Interviewer: The binder covers a surface of strands and loops on a pirin family protein from Aneurinibacillus migulanus. It is a 67-residue minibinder.

Target: MGVEIKMIKVITKEGRYKPFDPLRIFDIDIIQPGQGFGMHPHANREIVTYVIDGTLEHQDNLGNKVILEAGGVQRITAGTGIFHSECNRSKDKPVHLLQIWFLPTNKGLPPSWEQKRFTKEQQRNQLFPIVSGTPLRKALHINQDIIMYVSYLETGKAITFTQEEGRRIFLFVMEGELTLNRSMTLNRHNSARVTETSTLEVTTNSGTHFMLIDLP

Starting binder: VRIDLSELDDAADRKAAFKLLYKMFQAVQESGKFSEKEREELLANLQKQFEELEDLMSENGEDFRFR

Here is the predicted structure of the unmutated complex.
């Protein structure tokens, strides 16, 4: 017997809205060939980039220059300060990505970054942790009490997610659609904030690629 | 140079301040006029102001990612 979700707020538009602390930004970016963000500064932020499709080039003042491809994840701890650029150097293909910012648990950390690539197979029909504030094998570490999951969920499959009482959930649909607790549907680029619910069932009618963030 | 955040009463003023900080950051980064130490101090000051303004704009639900 599933628990009905009492406090779901579905957001159907892209863009910023009031904080869901420690989550401060959740943006979907589509960057055209040759475009991007030139060198710019950050401090005391935990920043996660997830590449959905295409490629993104990152450069920073610490000497790092890397390419993220589809399934690629980068975590930046800005700490005392970093400045970096994020550009699409492709001649003809857009990059589609998520840009996600959290407040850090601790300010003034040394700047750092970590990155990994996660496959579609790893995400198939399960919540796969990609970023975590607690030690989890294969996940990137982040200086905040969150766990970020991604999933490719197929038609006919279901995922049940359970968290400790008092924790909250942020969901975002990258592709397809999903249904929460057999009652509420999120379409592509919709997000949902879930509170006062410790168990969430996720299903899909046609398949979906989505992100789930477990928050305090 | 420091921007007084207490005088930024609406979203347009905060967005203008964000753009100004970004221009100042670029100018300091690209200038040949500063010693390495002077540049580090100026950039650190600007990064702190960016952090403070980003917090203020985020608390108001405003778009502060410059694109």
């Amino acid at each position: 017997m599933g628990v009905e979700i009492k406090m779901i707020k579905v957001i159907t538009k892209e863009g910023r809205y009031k904080p869901f602390d420690p989550l401060r930004i959740f943006d979907i970016d589509i960057i055209q060939p040759g475009q991007g963000f030139g060198m710019h500064p950050h401090a005391n932020r935990e920043i996660v980039t997830y590449v959905i499709d295409g490629t993104l080039e990152h450069q920073d003042n610490l000497g790092n220059k890397v390419i993220l491809e589809a399934g690629g994840v980068q975590r930046i701890t800005a700490g005392t300060g970093i400045f970096h650029s994020e550009c699409n150097r492709s001649k003809d293909k857009p990059v589609h990505l998520l840009q996600i910012w959290f407040l850090p648990t601790n300010k003034g950390l040394p700047p750092s970054w970590e990155q990994k690539r996660f496959t579609k197979e790893q995400q198939r029909n399960q919540l796969f942790p990609i970023v975590s504030g607690t030690p989890l094998r294969k996940a990137l570490h982040i200086n905040q009490d969150i766990i970020m999951y991604v999933s490719y969920l197929e038609t006919g499959k279901a995922i049940t997610f359970t968290q400790e009482e008092g924790r909250r959930i942020f969901l975002f649909v990258m592709e397809g659609e999903l249904t929460l607790n057999r009652s509420m549907t999120l379409n592509r680029h919709n997000s949902a904030r879930v509170t006062e619910t410790s168990t969430l069932e996720v299903t899909t009618n046609s398949g979906t690629h989505f992100m789930l963030i477990d928050l305090p | 140079v420091r921007i007084d955040l207490s005088e930024l009463d609406d979203a347009a003023d905060r967005k203008a301040a964000f753009k100004l900080l970004y221009k100042m950051f670029q100018a300091v980064q690209e200038s040949g006029k500063f010693s390495e130490k002077e540049r580090e101090e100026l950039l650190a000051n600007l990064q702190k102001q960016f952090e403070e303004l980003e917090d203020l704009m985020s608390e108001n639900g405003e778009d502060f990612r410059f694109r």

What meets what?

Designer: The binder's two helices cover the target's Pro41 and Phe83, with acidic side chains reaching toward its Arg24 and Arg45. The binder's tail lies over the target's Ile25 and Trp101, near the acidic Asp27 and Asp29. All structures and binding changes here are computed, with none confirmed by measurement.

Interviewer: Each round makes replacements in the reference, the best binder so far. Would phenylalanine 50 to valine, serine 58 to isoleucine and arginine 67 to histidine disrupt binding?

Designer: No, predicted binding improves, and this becomes the reference. On the second helix, Ile58 rests against the target's Pro19, Arg24 and Ile25, where serine offered little, and Val50 still meets target Pro41. In the tail, His67 gives up salt bridges to target Asp27 and Asp29 but escapes a like charge, target Arg16. Binder Glu54 also gains a salt bridge to target Arg45. The added nonpolar contact plausibly helps, though no replacement can be credited alone.

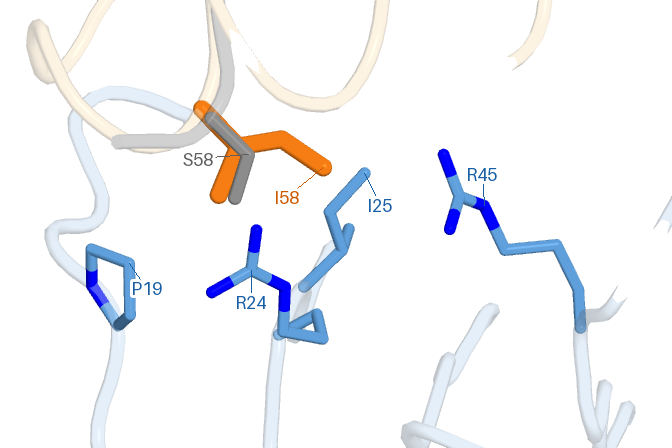
Serine 58 to isoleucine beside target Pro19, Arg24, Ile25 and Arg45, with the old side chain gray, the new one orange and target residues blue. Dashes in these pictures mark polar contacts in a single prediction; the text goes by what most predictions agree on, which may be fewer bonds.

Interviewer: Do tyrosine 22 to leucine, glutamine 47 to methionine and glutamate 59 to tryptophan strengthen or weaken the complex?

Designer: They weaken it in the prediction. On the first helix, Leu22 loses target His40. On the second, Met47 cannot make glutamine's hydrogen bonds to the target backbone at His42 and Ile82, and Trp59 trades a salt bridge with target Arg24 for contact with Arg16. Any of these could contribute.

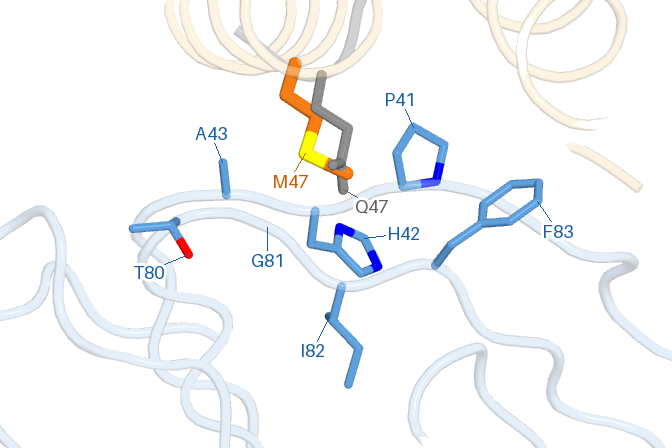
Glutamine 47 to methionine near target Pro41, His42, Ala43 and Ile82.

Interviewer: Rate glutamine 47 to isoleucine, glutamate 51 to glutamine and arginine 65 to lysine.

Designer: Neutral, by the prediction, so the reference stays. Ile47 exchanges hydrogen bonds for nonpolar contact with target Ala43 and Phe83. Gln51 keeps a hydrogen bond to target Asn44 but loses the salt bridge to Lys107, and Lys65 lets go of target Asp27 and Asp29. Those polar contacts seem dispensable in this combination.

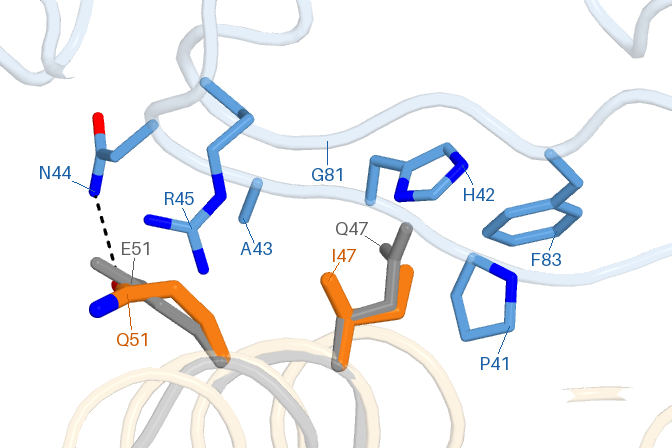
Glutamine 47 to isoleucine and glutamate 51 to glutamine near target Pro41, Ala43, Asn44 and Phe83.

Interviewer: Do isoleucine 58 to glutamate, arginine 65 to threonine and histidine 67 to isoleucine make a better or worse binder?

Designer: A far worse one, computationally, with no reliable bound arrangement. Glu58 puts a charge where isoleucine covered target Pro19 and Ile25, and Thr65 cannot form salt bridges. Both may matter, but there are no new contacts to inspect.

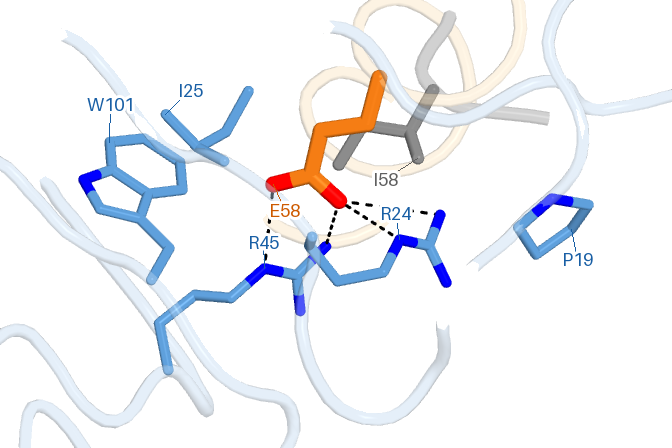
Isoleucine 58 to glutamate near target Pro19, Arg24, Ile25 and Trp101.

Interviewer: Would aspartate 55 to alanine disrupt binding?

Designer: Yes, predicted binding is severely disrupted, and the binder has no dependable placement. From the second helix, Asp55 pairs with both Arg24 and Arg45 of the target. Since this replacement comes alone, that carboxylate looks like an anchor.

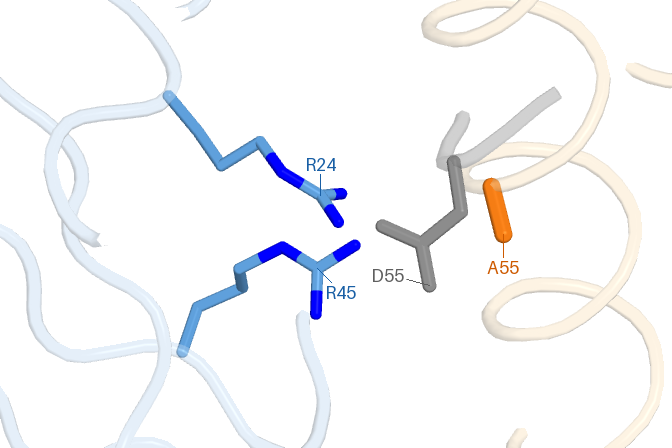
Aspartate 55 to alanine beside target Arg24 and Arg45.

Interviewer: Do phenylalanine 25 to tyrosine and arginine 65 to aspartate strengthen or weaken the complex?

Designer: They weaken the modelled complex. Tyr25, on the first helix, keeps target Pro41 and Phe83. Asp65 loses the salt bridges and brings negative charge toward target Asp27 and Asp29, a plausible cost. Binder Gln47 also loses its hydrogen bonds to the target backbone.

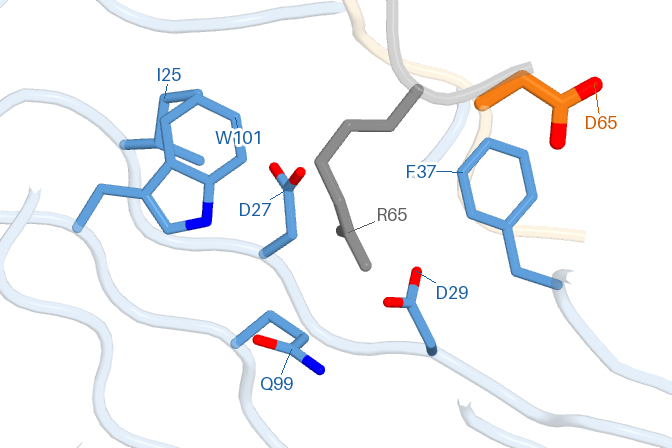
Arginine 65 to aspartate near target Asp27, Asp29, Phe37 and Gln99.

Interviewer: Rate glutamate 54 to aspartate.

Designer: Very harmful, most likely, as the prediction finds no convincing way to dock. Glu54, on the second helix, pairs with target Arg45 and lies against Trp101. Aspartate keeps the charge but is a carbon shorter, so reach appears to matter.

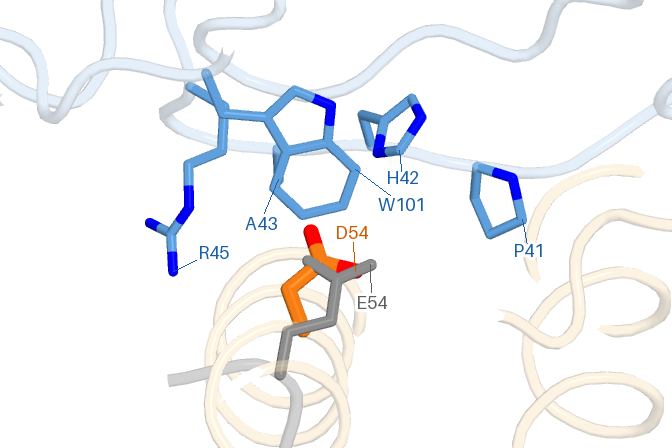
Glutamate 54 to aspartate near target Arg45 and Trp101.

Interviewer: Do glutamate 51 to alanine and arginine 65 to methionine give a better or worse binder?

Designer: A much worse one is predicted, without a trustworthy complex. Alanine drops Glu51's side-chain links to target Asn44 and Lys107, and methionine drops Arg65's charge. The tolerated glutamine and lysine kept the Asn44 hydrogen bond and a positive charge, which may be the difference.

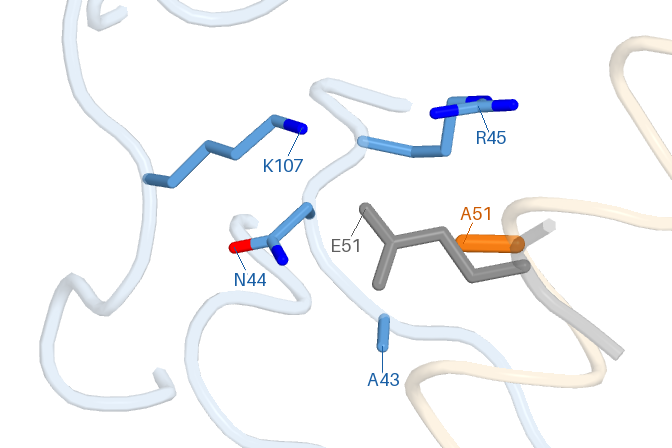
Glutamate 51 to alanine near target Asn44, Arg45 and Lys107.

Interviewer: Would phenylalanine 25 to leucine and histidine 67 to phenylalanine disrupt binding?

Designer: No, predicted binding looks undisturbed, and the reference stands. Leu25 still covers target Pro41 and Phe83, so a ring seems optional there. Phe67 loses target Phe37, and binder Gln47 loses its hydrogen bonds to the target backbone, at no evident net cost.

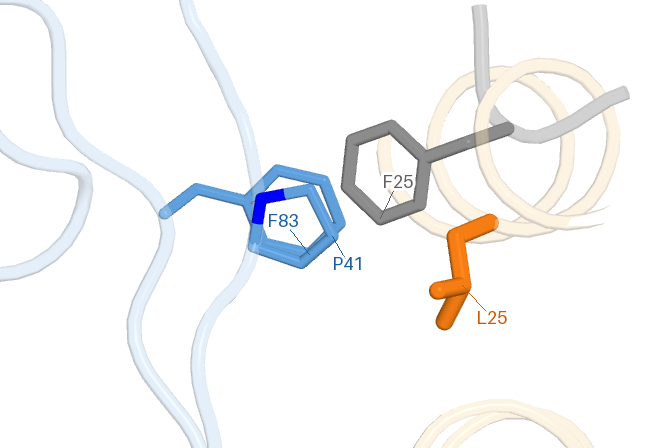
Phenylalanine 25 to leucine beside target Pro41 and Phe83.

Interviewer: Do isoleucine 58 to valine and phenylalanine 64 to alanine strengthen or weaken the complex?

Designer: They are expected to weaken it. Val58 keeps isoleucine's partners, whereas Ala64, in the tail, only grazes target Ile25 and Trp101, which the ring covered. That lost hydrophobic cover is the likelier cause, though it is not isolated.

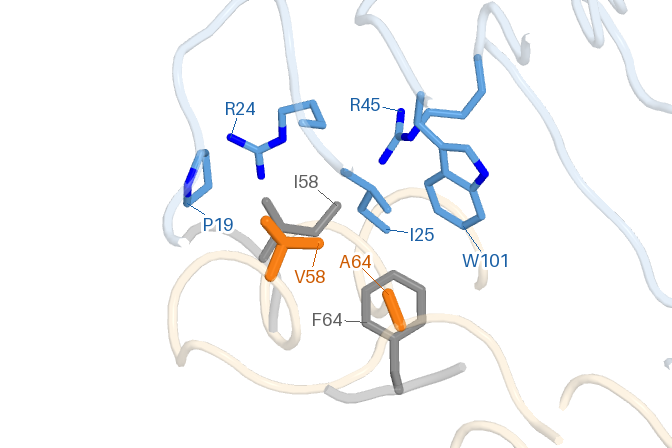
Isoleucine 58 to valine and phenylalanine 64 to alanine near target Pro19, Ile25 and Trp101.

Interviewer: Rate tyrosine 22 to methionine, aspartate 55 to glutamate and glutamate 59 to phenylalanine.

Designer: Strongly harmful, in the prediction, with no credible bound position. The binder loses its ring against target His40 and Pro41 and one salt bridge to target Arg24, while the longer Glu55 may fit between the target's arginines less well. These effects cannot be separated.

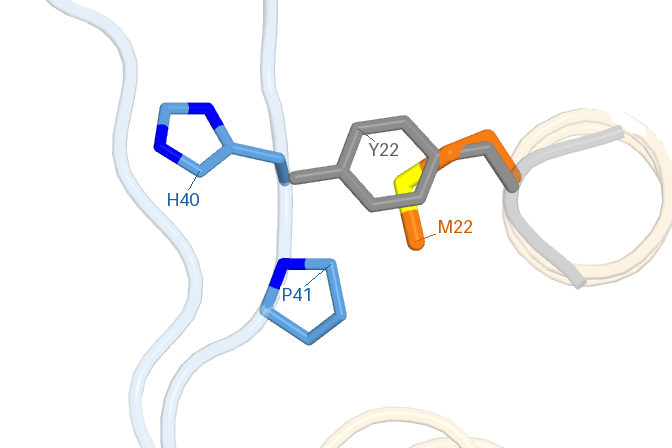
Tyrosine 22 to methionine beside target His40 and Pro41.

Interviewer: Does glutamine 29 to phenylalanine make a better or worse binder?

Designer: A better one, as modelled, and it becomes the reference. On the first helix, glutamine only brushed target Met39 and Phe83, while the ring settles against both. Binder Phe25 also gains target Met39 and His40. Covering this hydrophobic patch apparently outweighs losing binder Glu51's salt bridge to target Lys107.

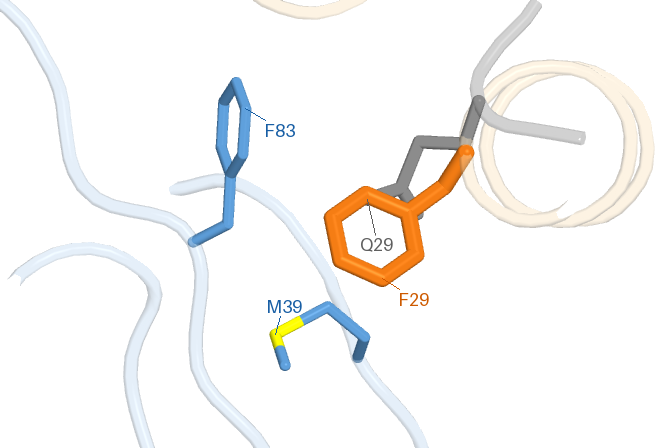
Glutamine 29 to phenylalanine beside target Met39 and Phe83.

Interviewer: Would alanine 44 to arginine and phenylalanine 66 to alanine disrupt binding?

Designer: No, they enhance predicted binding, and both enter the reference. On the second helix, Arg44 reaches target Phe83, which alanine did not, and its long side chain suits lying against a ring. Ala66 gives up only a faint touch on target Phe37. Binder Gln47 now hydrogen-bonds to the target backbone at Thr80 instead of His42, and binder Arg65 gains target Trp101. Either replacement could contribute.

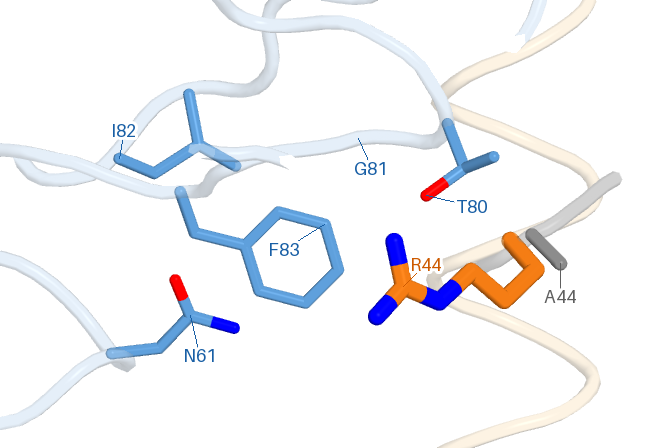
Alanine 44 to arginine near target Thr80, Gly81, Ile82 and Phe83.

Interviewer: Do tyrosine 22 to glutamine, glutamate 54 to tyrosine and glutamate 62 to aspartate strengthen or weaken the complex?

Designer: They weaken it, according to the prediction. Gln22 loses target His40, and Asp62, in the tail, loses a backbone hydrogen bond with target Arg16. Tyr54 hydrogen-bonds to the target's Pro41 backbone and touches His42, Arg45 and Trp101, but forms no salt bridge. Its extra contacts seemingly fail to cover the combined losses.

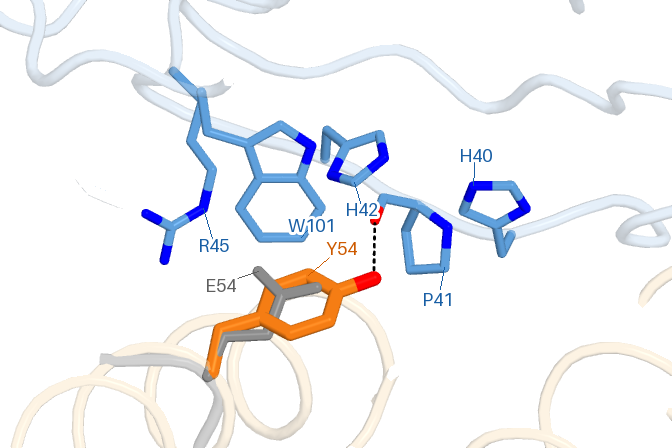
Glutamate 54 to tyrosine near target Pro41, His42, Arg45 and Trp101.

Interviewer: Rate glutamine 26 to alanine, glutamate 51 to alanine and glutamate 54 to lysine.

Designer: Most likely very harmful to predicted binding. Gln26, on the first helix, had little contact to lose, but Ala51 abandons target Asn44. Lys54 hydrogen-bonds to target Pro41 and His42, yet puts a positive charge where target Arg45 had an acidic partner. I suspect those latter replacements.

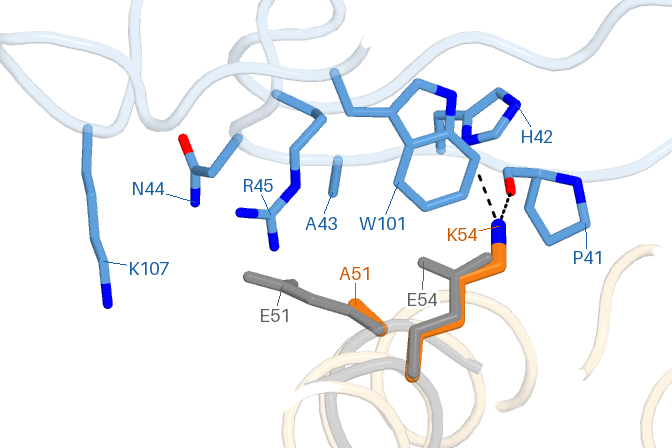
Glutamate 54 to lysine and glutamate 51 to alanine near target His42, Asn44, Arg45 and Trp101.

Interviewer: Do glutamine 26 to isoleucine, glutamine 47 to methionine and arginine 65 to tyrosine give a better or worse binder?

Designer: A far worse one is predicted, and it sits differently. Ile26 takes up target Met39, while binder Phe25 and Phe29 lose it. Met47 gives up target Pro41, Ala43 and Thr80 for Gly81, and Tyr65 trades its salt bridges for target Phe37. The shift makes blame hard to assign.

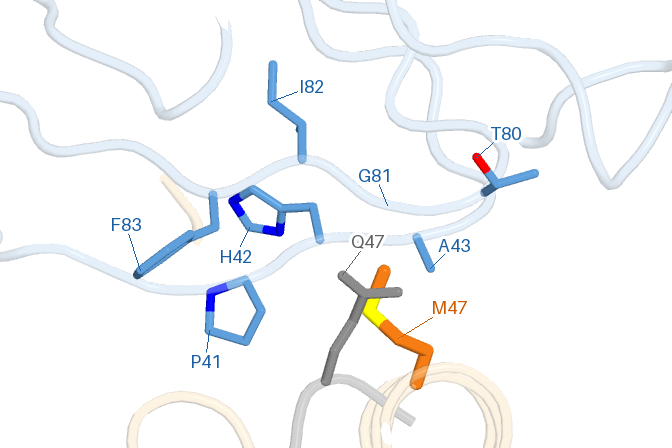
Glutamine 47 to methionine near target Pro41, Ala43, Thr80 and Gly81.

Interviewer: Would glutamate 54 to asparagine disrupt binding?

Designer: Yes, heavily, in the prediction. Asn54 hydrogen-bonds to target Arg45 and the Ala43 backbone, but loses the salt bridge and the contact with Trp101. Together with the aspartate result, this suggests the position needs glutamate's length and probably its charge.

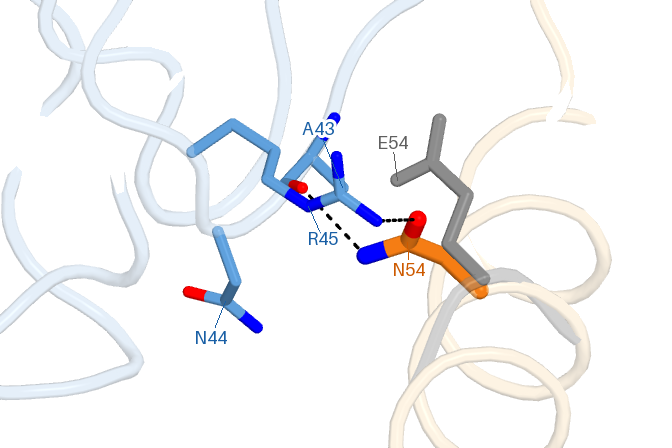
Glutamate 54 to asparagine near target Ala43, Asn44 and Arg45, with the old binder laid onto the new pose.

Interviewer: Do glutamate 54 to tyrosine and arginine 65 to asparagine strengthen or weaken the complex?

Designer: They weaken the computed complex. Tyr54 again spreads over target His42, Arg45 and Trp101 without a salt bridge, and binder Glu51 again loses its hydrogen bond to target Asn44. Asn65 leaves target Asp27 and Asp29 for Phe37. The lost charge pairing may explain it.

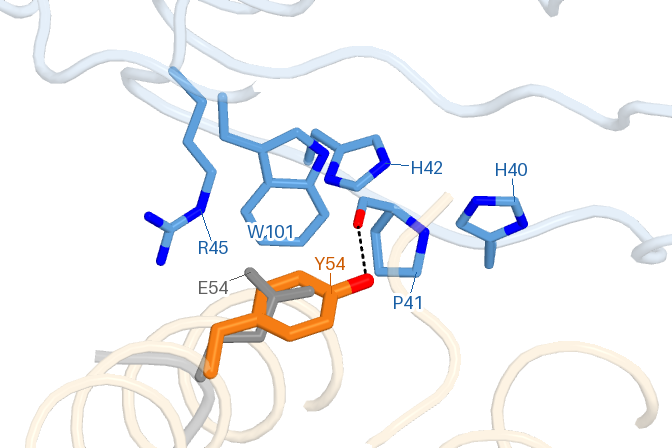
Glutamate 54 to tyrosine beside target Pro41, His42, Arg45 and Trp101.

Interviewer: Which design is best overall?

Designer: The reference carrying binder Phe29, Arg44, Val50, Ile58, Ala66 and His67. It is predicted to bind far better than the start, with a confidently modelled interface.

Final binder: VRIDLSELDDAADRKAAFKLLYKMFQAVFESGKFSEKEREELLRNLQKQVEELEDLMIENGEDFRAH

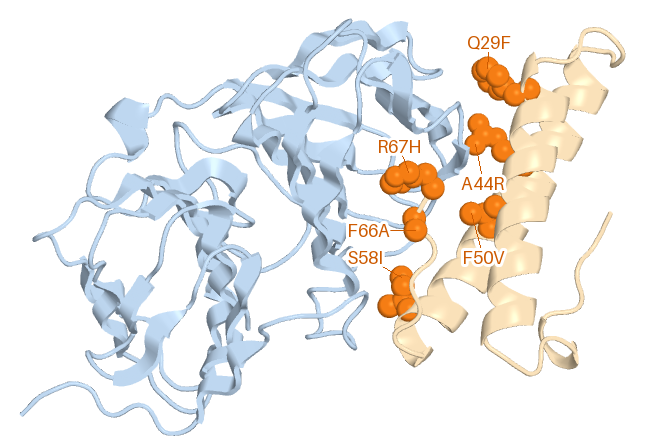
The whole final complex, with the target pale blue, the binder pale orange and side chains that differ from the start as orange spheres.

Interviewer: What does this target want from a binder?

Designer: The predictions favor acidic side chains of the right length facing the target's Arg24 and Arg45, namely binder Glu54 and Asp55. They favor hydrophobic cover on both sides of that anchor. Binder Phe29 and a phenylalanine or leucine at 25, joined by Arg44, cover the target's Met39, Pro41 and Phe83 patch, while binder Ile58 and Phe64 cover target Ile25 and Trp101.

Less certainly, since these changed only in combination, they favor tyrosine at binder position 22, a hydrogen-bonding side chain at 51 for target Asn44, and a positive one at 65 near target Asp27 and Asp29. They argue against shortening or neutralizing Glu54, removing the charge of Asp55, and stripping the hydrophobic side chains that flank them.